# Nanobody substitutions against a gamma-butyrobetaine hydroxylase-like domain

The target was a gamma-butyrobetaine hydroxylase-like N-terminal domain-containing protein from Gammaproteobacteria.

Target sequence: MNLPGNCPAPLAIRNRRNTRSLVIQWTETDAHEISWIELRGSCPCAGCRANRLRGNISLVAEDIAITAIHHMGYGVQLVFSDGHDRGIFPWVYLAKKRC

Starting nanobody, numbered sequentially rather than by an antibody scheme: EVQLVESGGGLVQAGGSLRLFCAASGFTVSDYAIAWLRQAPGKRREWVADINSDGRTYYADSVKDRFTISRDNAKNTVSLQMNSLKPEDTAIYFCARVDSYFDDDEGEWVIKYGYWGQGTQVTVSS

Co-folded model of the target and the binder:
């Protein structure tokens, strides 16, 4: 029986400097690449979410970088070079950016 | 040599309980996040639970309030207590160590399940 609606945890995540992106390896053959700019622009923290709900345009610096990643079990905390460290990205959230 | 060995699987009736064990050698379990994952026939491997090095625990929604992950540092083991088992819990259960490192050749930080056990079968009959 399939378990519809569940998004599995990835096997690995890779923070690539050369492409300025995060690669999420969902399975041995299934990977998804999301740019650092897109991740920063879609940060799900309360402050960033509130700003988007108010209709403000989110401008992200072209040179934004992920400077640290912390594993949280259900997702990852991404720390950005602009000092933003409140973004916890659940696997469900990251999987929806593909779905 | 880093090794993880699962045990405690078996056949159980729905509503029953099982306790799985993950015995680690070649490293100290409290230095890493250790996860339980499972794979049912014909399905993708899914994350079930983990315990981080600081002792925080996390659970998939499908097992929350039924499963409990714990760590015994003296025995260098992680266990998964599974209560109120359902037929949909039928799967091979794996434990895995979460590794984090910088890959100089690729210029990337990697977080992955770097070592896996062989798995233990859990079968829940209705």
């Amino acid at each position: 029986m399939n378990l519809p609606g569940n998004c599995p945890a990835p096997l690995a995540i890779r923070n690539r400097r050369n492409t300025r992106s995060l690669v999420i390896q969902w399975t041995e053959t299934d990977a998804h690449e999301i740019s650092w700019i897109e991740l920063r622009g879609s940060c799900p923290c309360a402050g960033c979410r509130a700003n988007r709900l108010r209709g403000n345009i989110s401008l992200v610096a072209e040179d934004i970088a992920i400077t640290a990643i912390h594993h949280m079990g259900y997702g990852v905390q991404l720390v950005f070079s602009d000092g933003h460290d409140r973004g916890i990205f659940p696997w469900v959230y990251l999987a929806k950016k593909r779905c | 040599e880093v090794q993880l060995v699962e045990s405690g699987g078996g056949l159980v009736q729905a509503g029953g309980s099982l306790r799985l064990f993950c015995a680690a050698s070649g490293f100290t379990v409290s230095d890493y996040a250790i996860a339980w994952l499972r794979q049912a026939p014909g399905k993708r491997r899914e994350w079930v639970a983990d315990i981080n090095s600081d002792g925080r625990t996390y659970y998939a929604d499908s097992v929350k309030d039924r499963f409990t992950i714990s760590r015994d540092n003296a025995k260098n083991t992680v266990s998964l207590q599974m209560n109120s088992l359902k037929p949909e819990d039928t799967a091979i259960y794996f434990c895995a160590r979460v590794d984090s490192y910088f890959d100089d050749d690729e210029g990337e930080w990697v977080i992955k399940y770097g070592y896996w056990g062989q798995g233990t079968q859990v079968t829940v009959s209705s």

Every gain, loss or lack of effect described here, like every structure, was computed rather than measured.

## The CDR3 strand and CDR2 position 52

Round 1 made the double substitution W109->Q/Y113->W in the binder's CDR3. Both original residues met the target through main-chain hydrogen bonds, W109 with target N15 and Y113 with target L11. Predicted affinity was much higher, and this design became the reference.

The main-chain bonds survived. Q109 now lay against target I69 and hydrogen-bonded to its backbone, while W113 settled among target P10, L11, A12, I13, H71 and W91. Binder I111 gained contact with target H70, and binder G107 lost its backbone bond to target R17. The larger indole ring probably filled a mostly nonpolar hollow better than tyrosine had, although this round alone could not divide the credit between the substitutions.

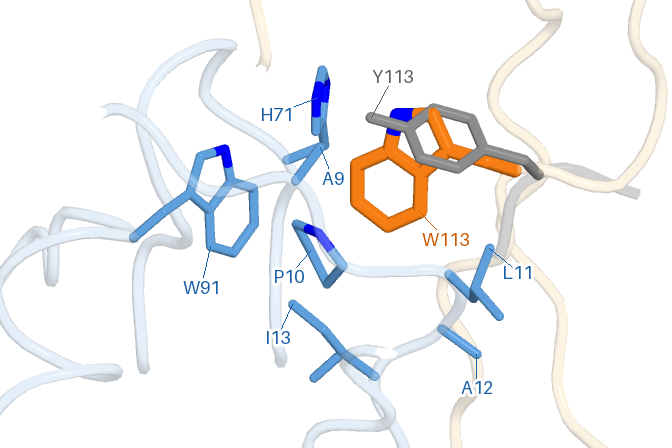
Y113->W, with the old side chain in gray, the new one in orange, and target residues including P10, I13, H71 and W91 in blue. These views use one predicted model apiece and draw its polar contacts as dashes; the description keeps to bonds found in a majority of the models.

Round 2 tested I111->M. The isoleucine paired its backbone with target I13 and rested its side chain against target I69, H70 and H71. The substitution was predicted to be very harmful and was dropped. Methionine kept the backbone bond and touched target I13, I69, H71 and V76, but not H70, and new hydrogen bonds appeared elsewhere. These contacts did not explain the loss, though a rigid, branched side chain may have suited the site better than a flexible one.

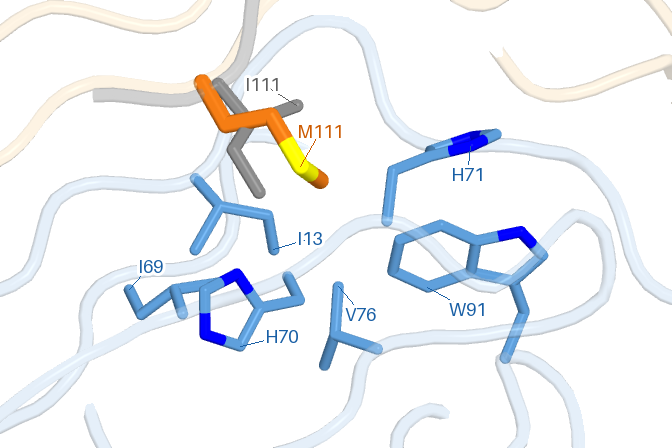
I111->M beside target I13, I69, H70, H71 and V76.

In round 3, N52->L changed a CDR2 residue that only grazed target H71. It was expected to help, and it was carried forward into the reference. Leucine made only glancing contact with target H71 and G73, while binder D103 formed a salt bridge with target R14. A nonpolar side chain may have sat more comfortably at this edge, but such light contact left the cause uncertain.

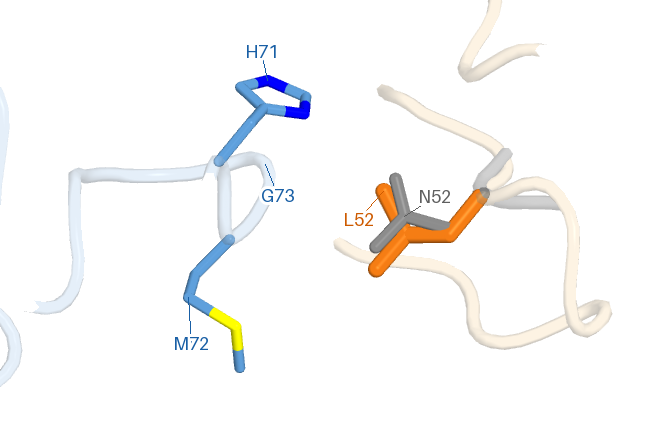
N52->L near target H71, M72 and G73.

## CDR3 positions 109 to 113

Round 4 introduced Q109->W/W113->F. Q109 had hydrogen-bonded to the backbones of target N15 and I69, and W113 had occupied the hollow between target P10, I13, H71 and W91. Predicted affinity was far lower, so the reference stood.

W109 kept the N15 bond and still touched I69, but no longer hydrogen-bonded to it. F113 retained only the contact with H71 and lost even its main-chain bond to target L11. The smaller ring probably left the hollow underfilled, though either substitution could have contributed.

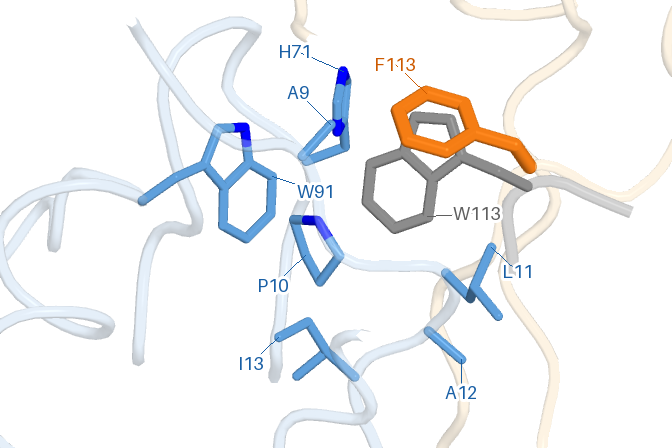
W113->F among target P10, L11, A12, I13, H71 and W91.

Round 5 tried K112->R, at a lysine that leaned on target A12. The exchange was predicted to be harmless but brought no gain, and it was not kept. Arginine preserved the A12 contact and placed its positive charge near target R14, and the salt bridge from binder D103 to R14 disappeared. Apparently neither the nearby like charge nor the missing bridge mattered much.

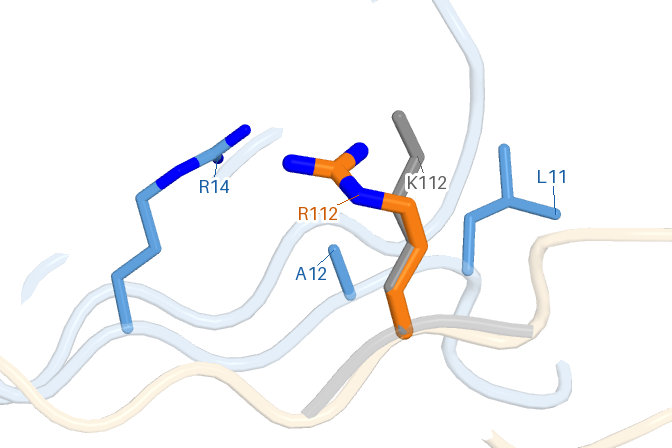
K112->R next to target L11, A12 and R14.

Round 6 made I111->F, replacing the side chain that lay against target I69, H70 and H71. This was expected to hurt badly, and isoleucine was retained. The variant could not be placed reliably on the target, so there were no new contacts to read. The ring may have been too bulky, which together with the methionine result suggested that this site selected for shape as well as hydrophobicity.

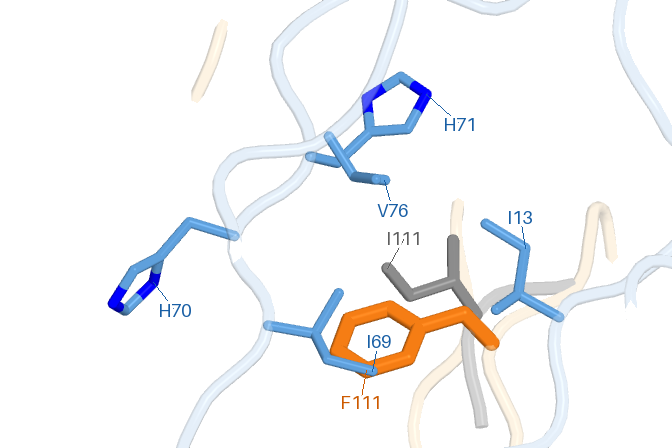
I111->F with target I13, I69, H70, H71 and V76.

Round 7 combined Q109->W/V110->T. The glutamine had bonded to target N15 and I69, and the valine had rested against target R14. The pair was predicted to be strongly harmful and was discarded. W109 held only its main-chain bond to N15, T110 merely brushed target I13 and R14, and binder I111 lost contact with target H70. As in round 4, tryptophan gave up the hydrogen bond to I69. That was a plausible cost, but it could not be separated from the effect of a more polar residue at 110.

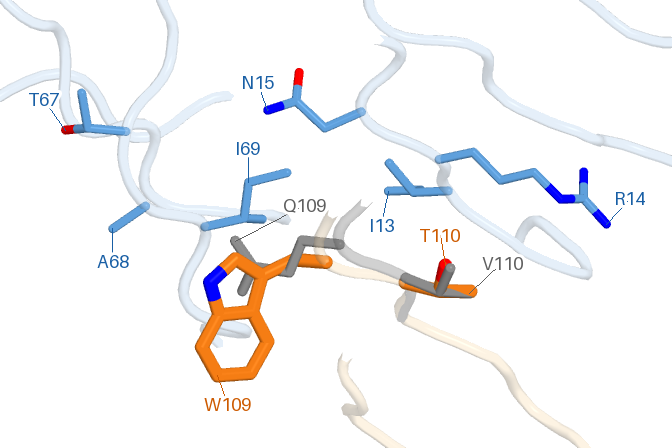
Q109->W/V110->T near target I13, R14, N15 and I69.

In round 8, W113->V was made alone, at the residue that touched target P10 through I13, H71 and W91. Predicted affinity fell steeply, and the reference was unchanged. Valine maintained the main-chain bond to target L11 but made none of the tryptophan's side-chain contacts. Because the backbone pairing survived, the result pointed to the buried indole itself as a major contributor.

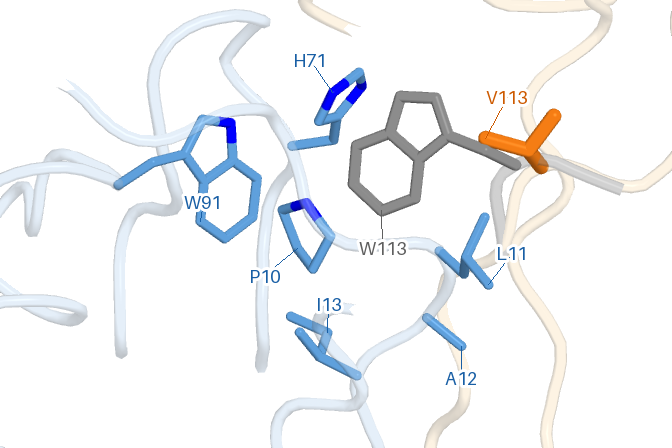
W113->V among target P10, L11, A12, I13, H71 and W91.

## CDR2 and the target segment from H71 to Y74

Round 9 tested R56->I, at a CDR2 arginine in marginal contact with target M72. Predicted affinity was about the same, and the reference was kept. Isoleucine found no lasting contact with the target, suggesting that position 56 lay outside the working interface. The bridge between binder D103 and target R14 again vanished without evident cost.

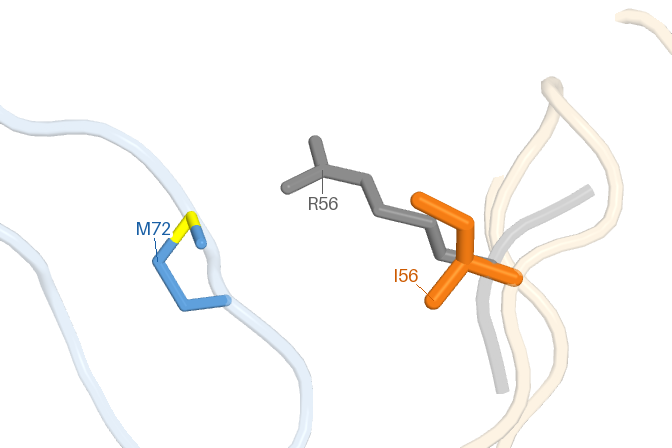
R56->I near target M72.

Round 10 made Y58->D, at a tyrosine that lay across target M72 and Y74. The substitution was expected to hurt a great deal and was not adopted. Aspartate still reached Y74 but lost M72. Methionine and tyrosine offer broad, largely nonpolar surfaces, so a short carboxylate, which is costly to pull out of water, was probably a poor replacement for an aromatic ring.

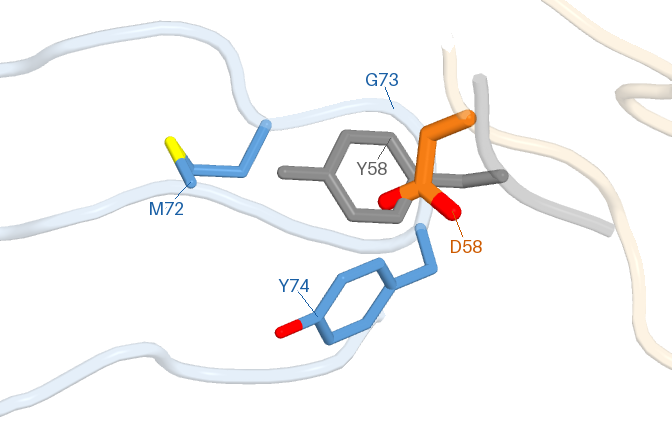
Y58->D beside target M72, G73 and Y74.

Round 11 paired L52->Y/Y58->G. The leucine had skimmed target H71 and G73, and the tyrosine had covered target M72 and Y74. Predicted affinity was much lower, and neither substitution was kept. Y52 gained a hydrogen bond to the backbone of H71, but G58 had no stable contact, and binder framework residue W47 lost both its backbone bond and its packing with target C7. Removal of the ring at 58 was a likely cause, given round 10, although Y52 may have shared the blame.

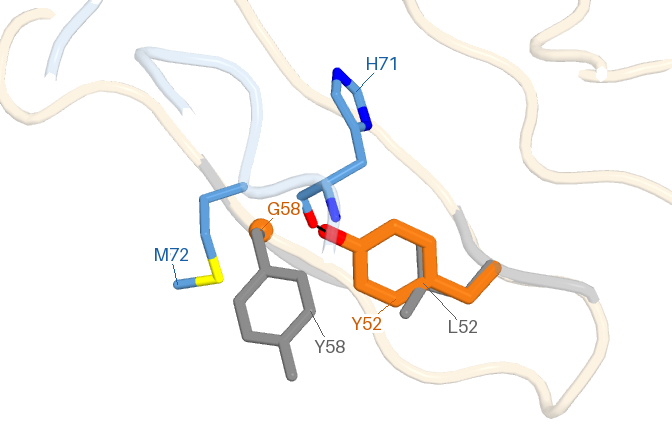
L52->Y/Y58->G near target H71 and M72, with the old binder laid onto the new pose.

In round 12, L52->R/V98->L changed the same lightly engaged leucine along with a CDR3 valine that touched target H71. Together they were predicted to be very harmful, leaving the reference in place.

R52 hydrogen-bonded to the backbone of H71 and reached target M72, and L98 still met H71. However, the binder shifted on the target, with its W47 losing target C7 and its D50 losing target G73. One or both of the larger side chains may have pushed the binder out of position, trading established contacts for new ones.

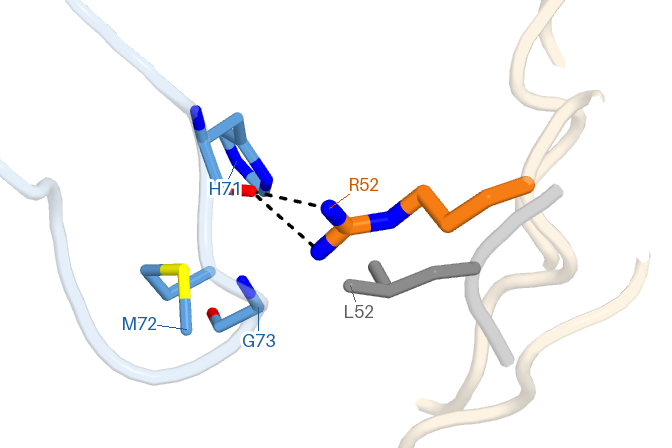
L52->R beside target H71, M72 and G73.

Round 13 tried D50->E/Y58->F. The aspartate had sat against target G73, and the tyrosine against target M72 and Y74. Predicted affinity was lower, so the pair was set aside. F58 preserved the ring's contacts, and E50 kept G73 while adding contact and a hydrogen bond with target H71. Elsewhere, binder I111 lost target H70 and the D103 salt bridge broke. The local contacts offered no clear explanation; the longer glutamate may have disturbed its neighbors, or the tyrosine hydroxyl may have mattered.

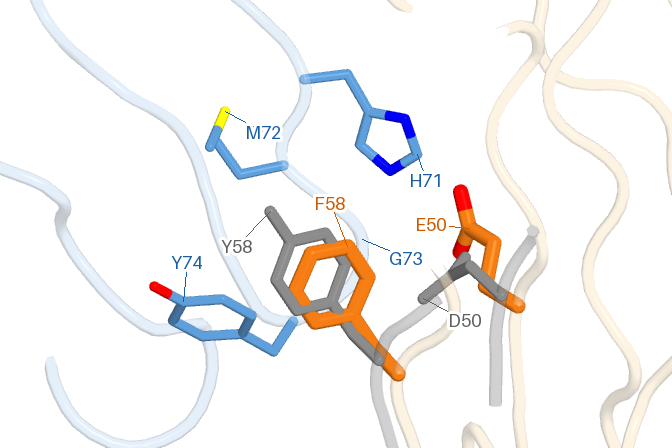
D50->E/Y58->F with target H71, M72, G73 and Y74.

## CDR3 side chains and CDR2 position 56

Round 14 made D103->L, at the CDR3 aspartate that formed a salt bridge with target R14. It was predicted to be severely harmful and was rejected. No dependable bound arrangement emerged. Loss of the bridge alone was an unlikely explanation, since rounds 5 and 9 had lost it with little effect. The aspartate may instead have supported the shape of the loop in a way that leucine could not.

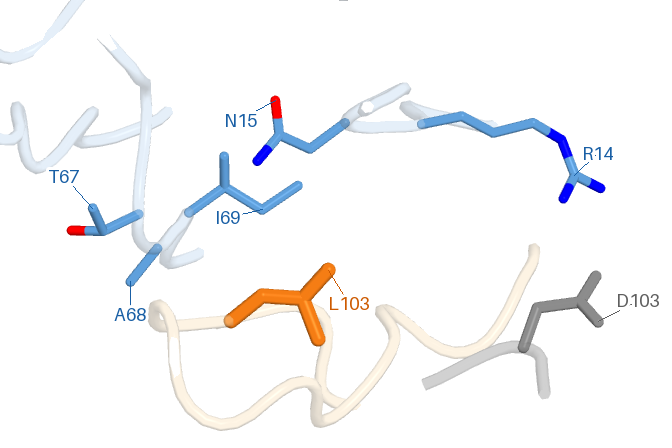
D103->L near target R14, N15 and I69, with the variant laid onto the earlier design's pose.

Round 15 introduced I111->R/W113->V. The isoleucine had contacted target I69 through H71, and the tryptophan had filled the adjoining hollow by target W91. Predicted affinity dropped sharply, and the reference stayed. The model gave no trustworthy placement for this variant. Valine at 113 had already been costly alone, and a long, charged arginine probably fitted poorly into the largely nonpolar site at 111.

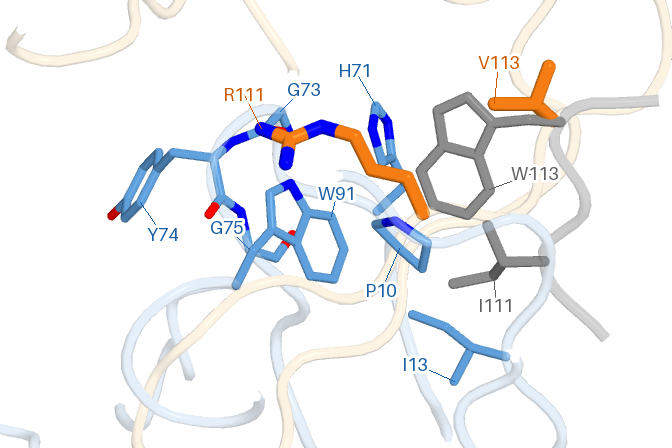
I111->R/W113->V near target P10, I13, H71 and W91, with the variant laid onto the earlier design's pose.

In round 16, V110->Y/K112->I replaced residues that rested on target R14 and A12, respectively. The combination was expected to hurt substantially and was not carried forward. Both new residues kept those partners, but R14 lost its salt bridge with binder D103 and its packing against binder E108. The bulky tyrosine may have crowded the acidic residues around R14, though an effect of isoleucine at 112 could not be excluded.

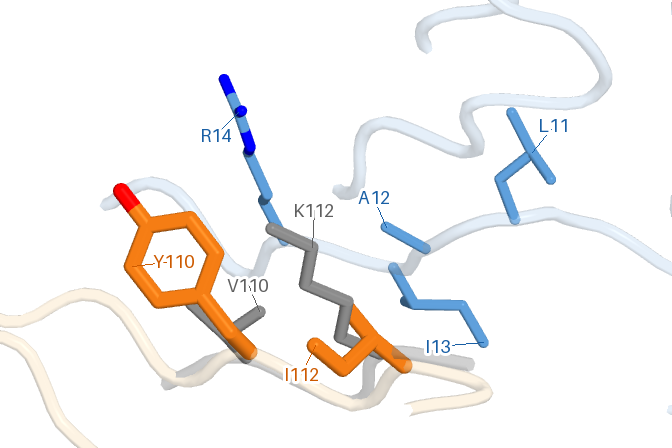
V110->Y/K112->I along target L11, A12, I13 and R14.

Round 17 tested R56->W, at the arginine that lightly brushed target M72. The substitution was predicted to be neutral and was not retained. Like isoleucine before it, tryptophan made no persistent contact with the target, which probably explained why such different side chains were tolerated.

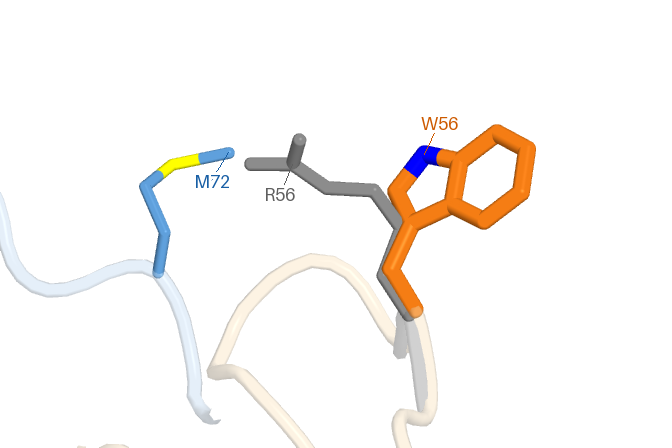
R56->W near target M72.

## The whole interface

The best design overall was the reference established in round 3, carrying N52->L/W109->Q/Y113->W. Its predicted affinity was much higher than that of the starting nanobody, and its interface was modelled with moderate confidence.

Final sequence: EVQLVESGGGLVQAGGSLRLFCAASGFTVSDYAIAWLRQAPGKRREWVADILSDGRTYYADSVKDRFTISRDNAKNTVSLQMNSLKPEDTAIYFCARVDSYFDDDEGEQVIKWGYWGQGTQVTVSS

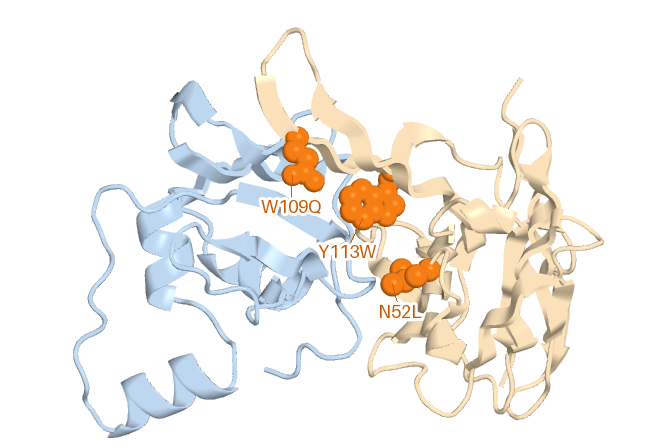
The final complex, with the target in pale blue, the binder in pale orange, and the side chains that differ from the start as orange spheres.

The predictions favored a CDR3 that ran alongside the target's strand, with binder positions 109, 111 and 113 pairing their backbones with target N15, I13 and L11. On that frame, they preferred tryptophan at 113 to fill the hollow by target H71 and W91, and a compact, branched isoleucine at 111. Glutamine at 109, able to bond to the backbone of target I69, also appeared favorable, although it was never tested alone.

Around this core, the models favored an aromatic residue at binder position 58 against target M72 and Y74, leucine over asparagine at 52, and aspartate at 103. The best design also kept V110 and an acidic E108 by target R14, and W47 against target C7. Binder position 56 tolerated varied side chains, and 112 accepted lysine or arginine.

The predictions argued against shrinking 113, placing methionine or phenylalanine at 111, removing the ring at 58, or putting leucine at 103. Larger side chains at 50, 52, 98 and 110 also fared poorly, though only in paired substitutions. New hydrogen bonds to target H71 did not raise predicted affinity in any of the variants that made them, all of which lost existing contacts elsewhere.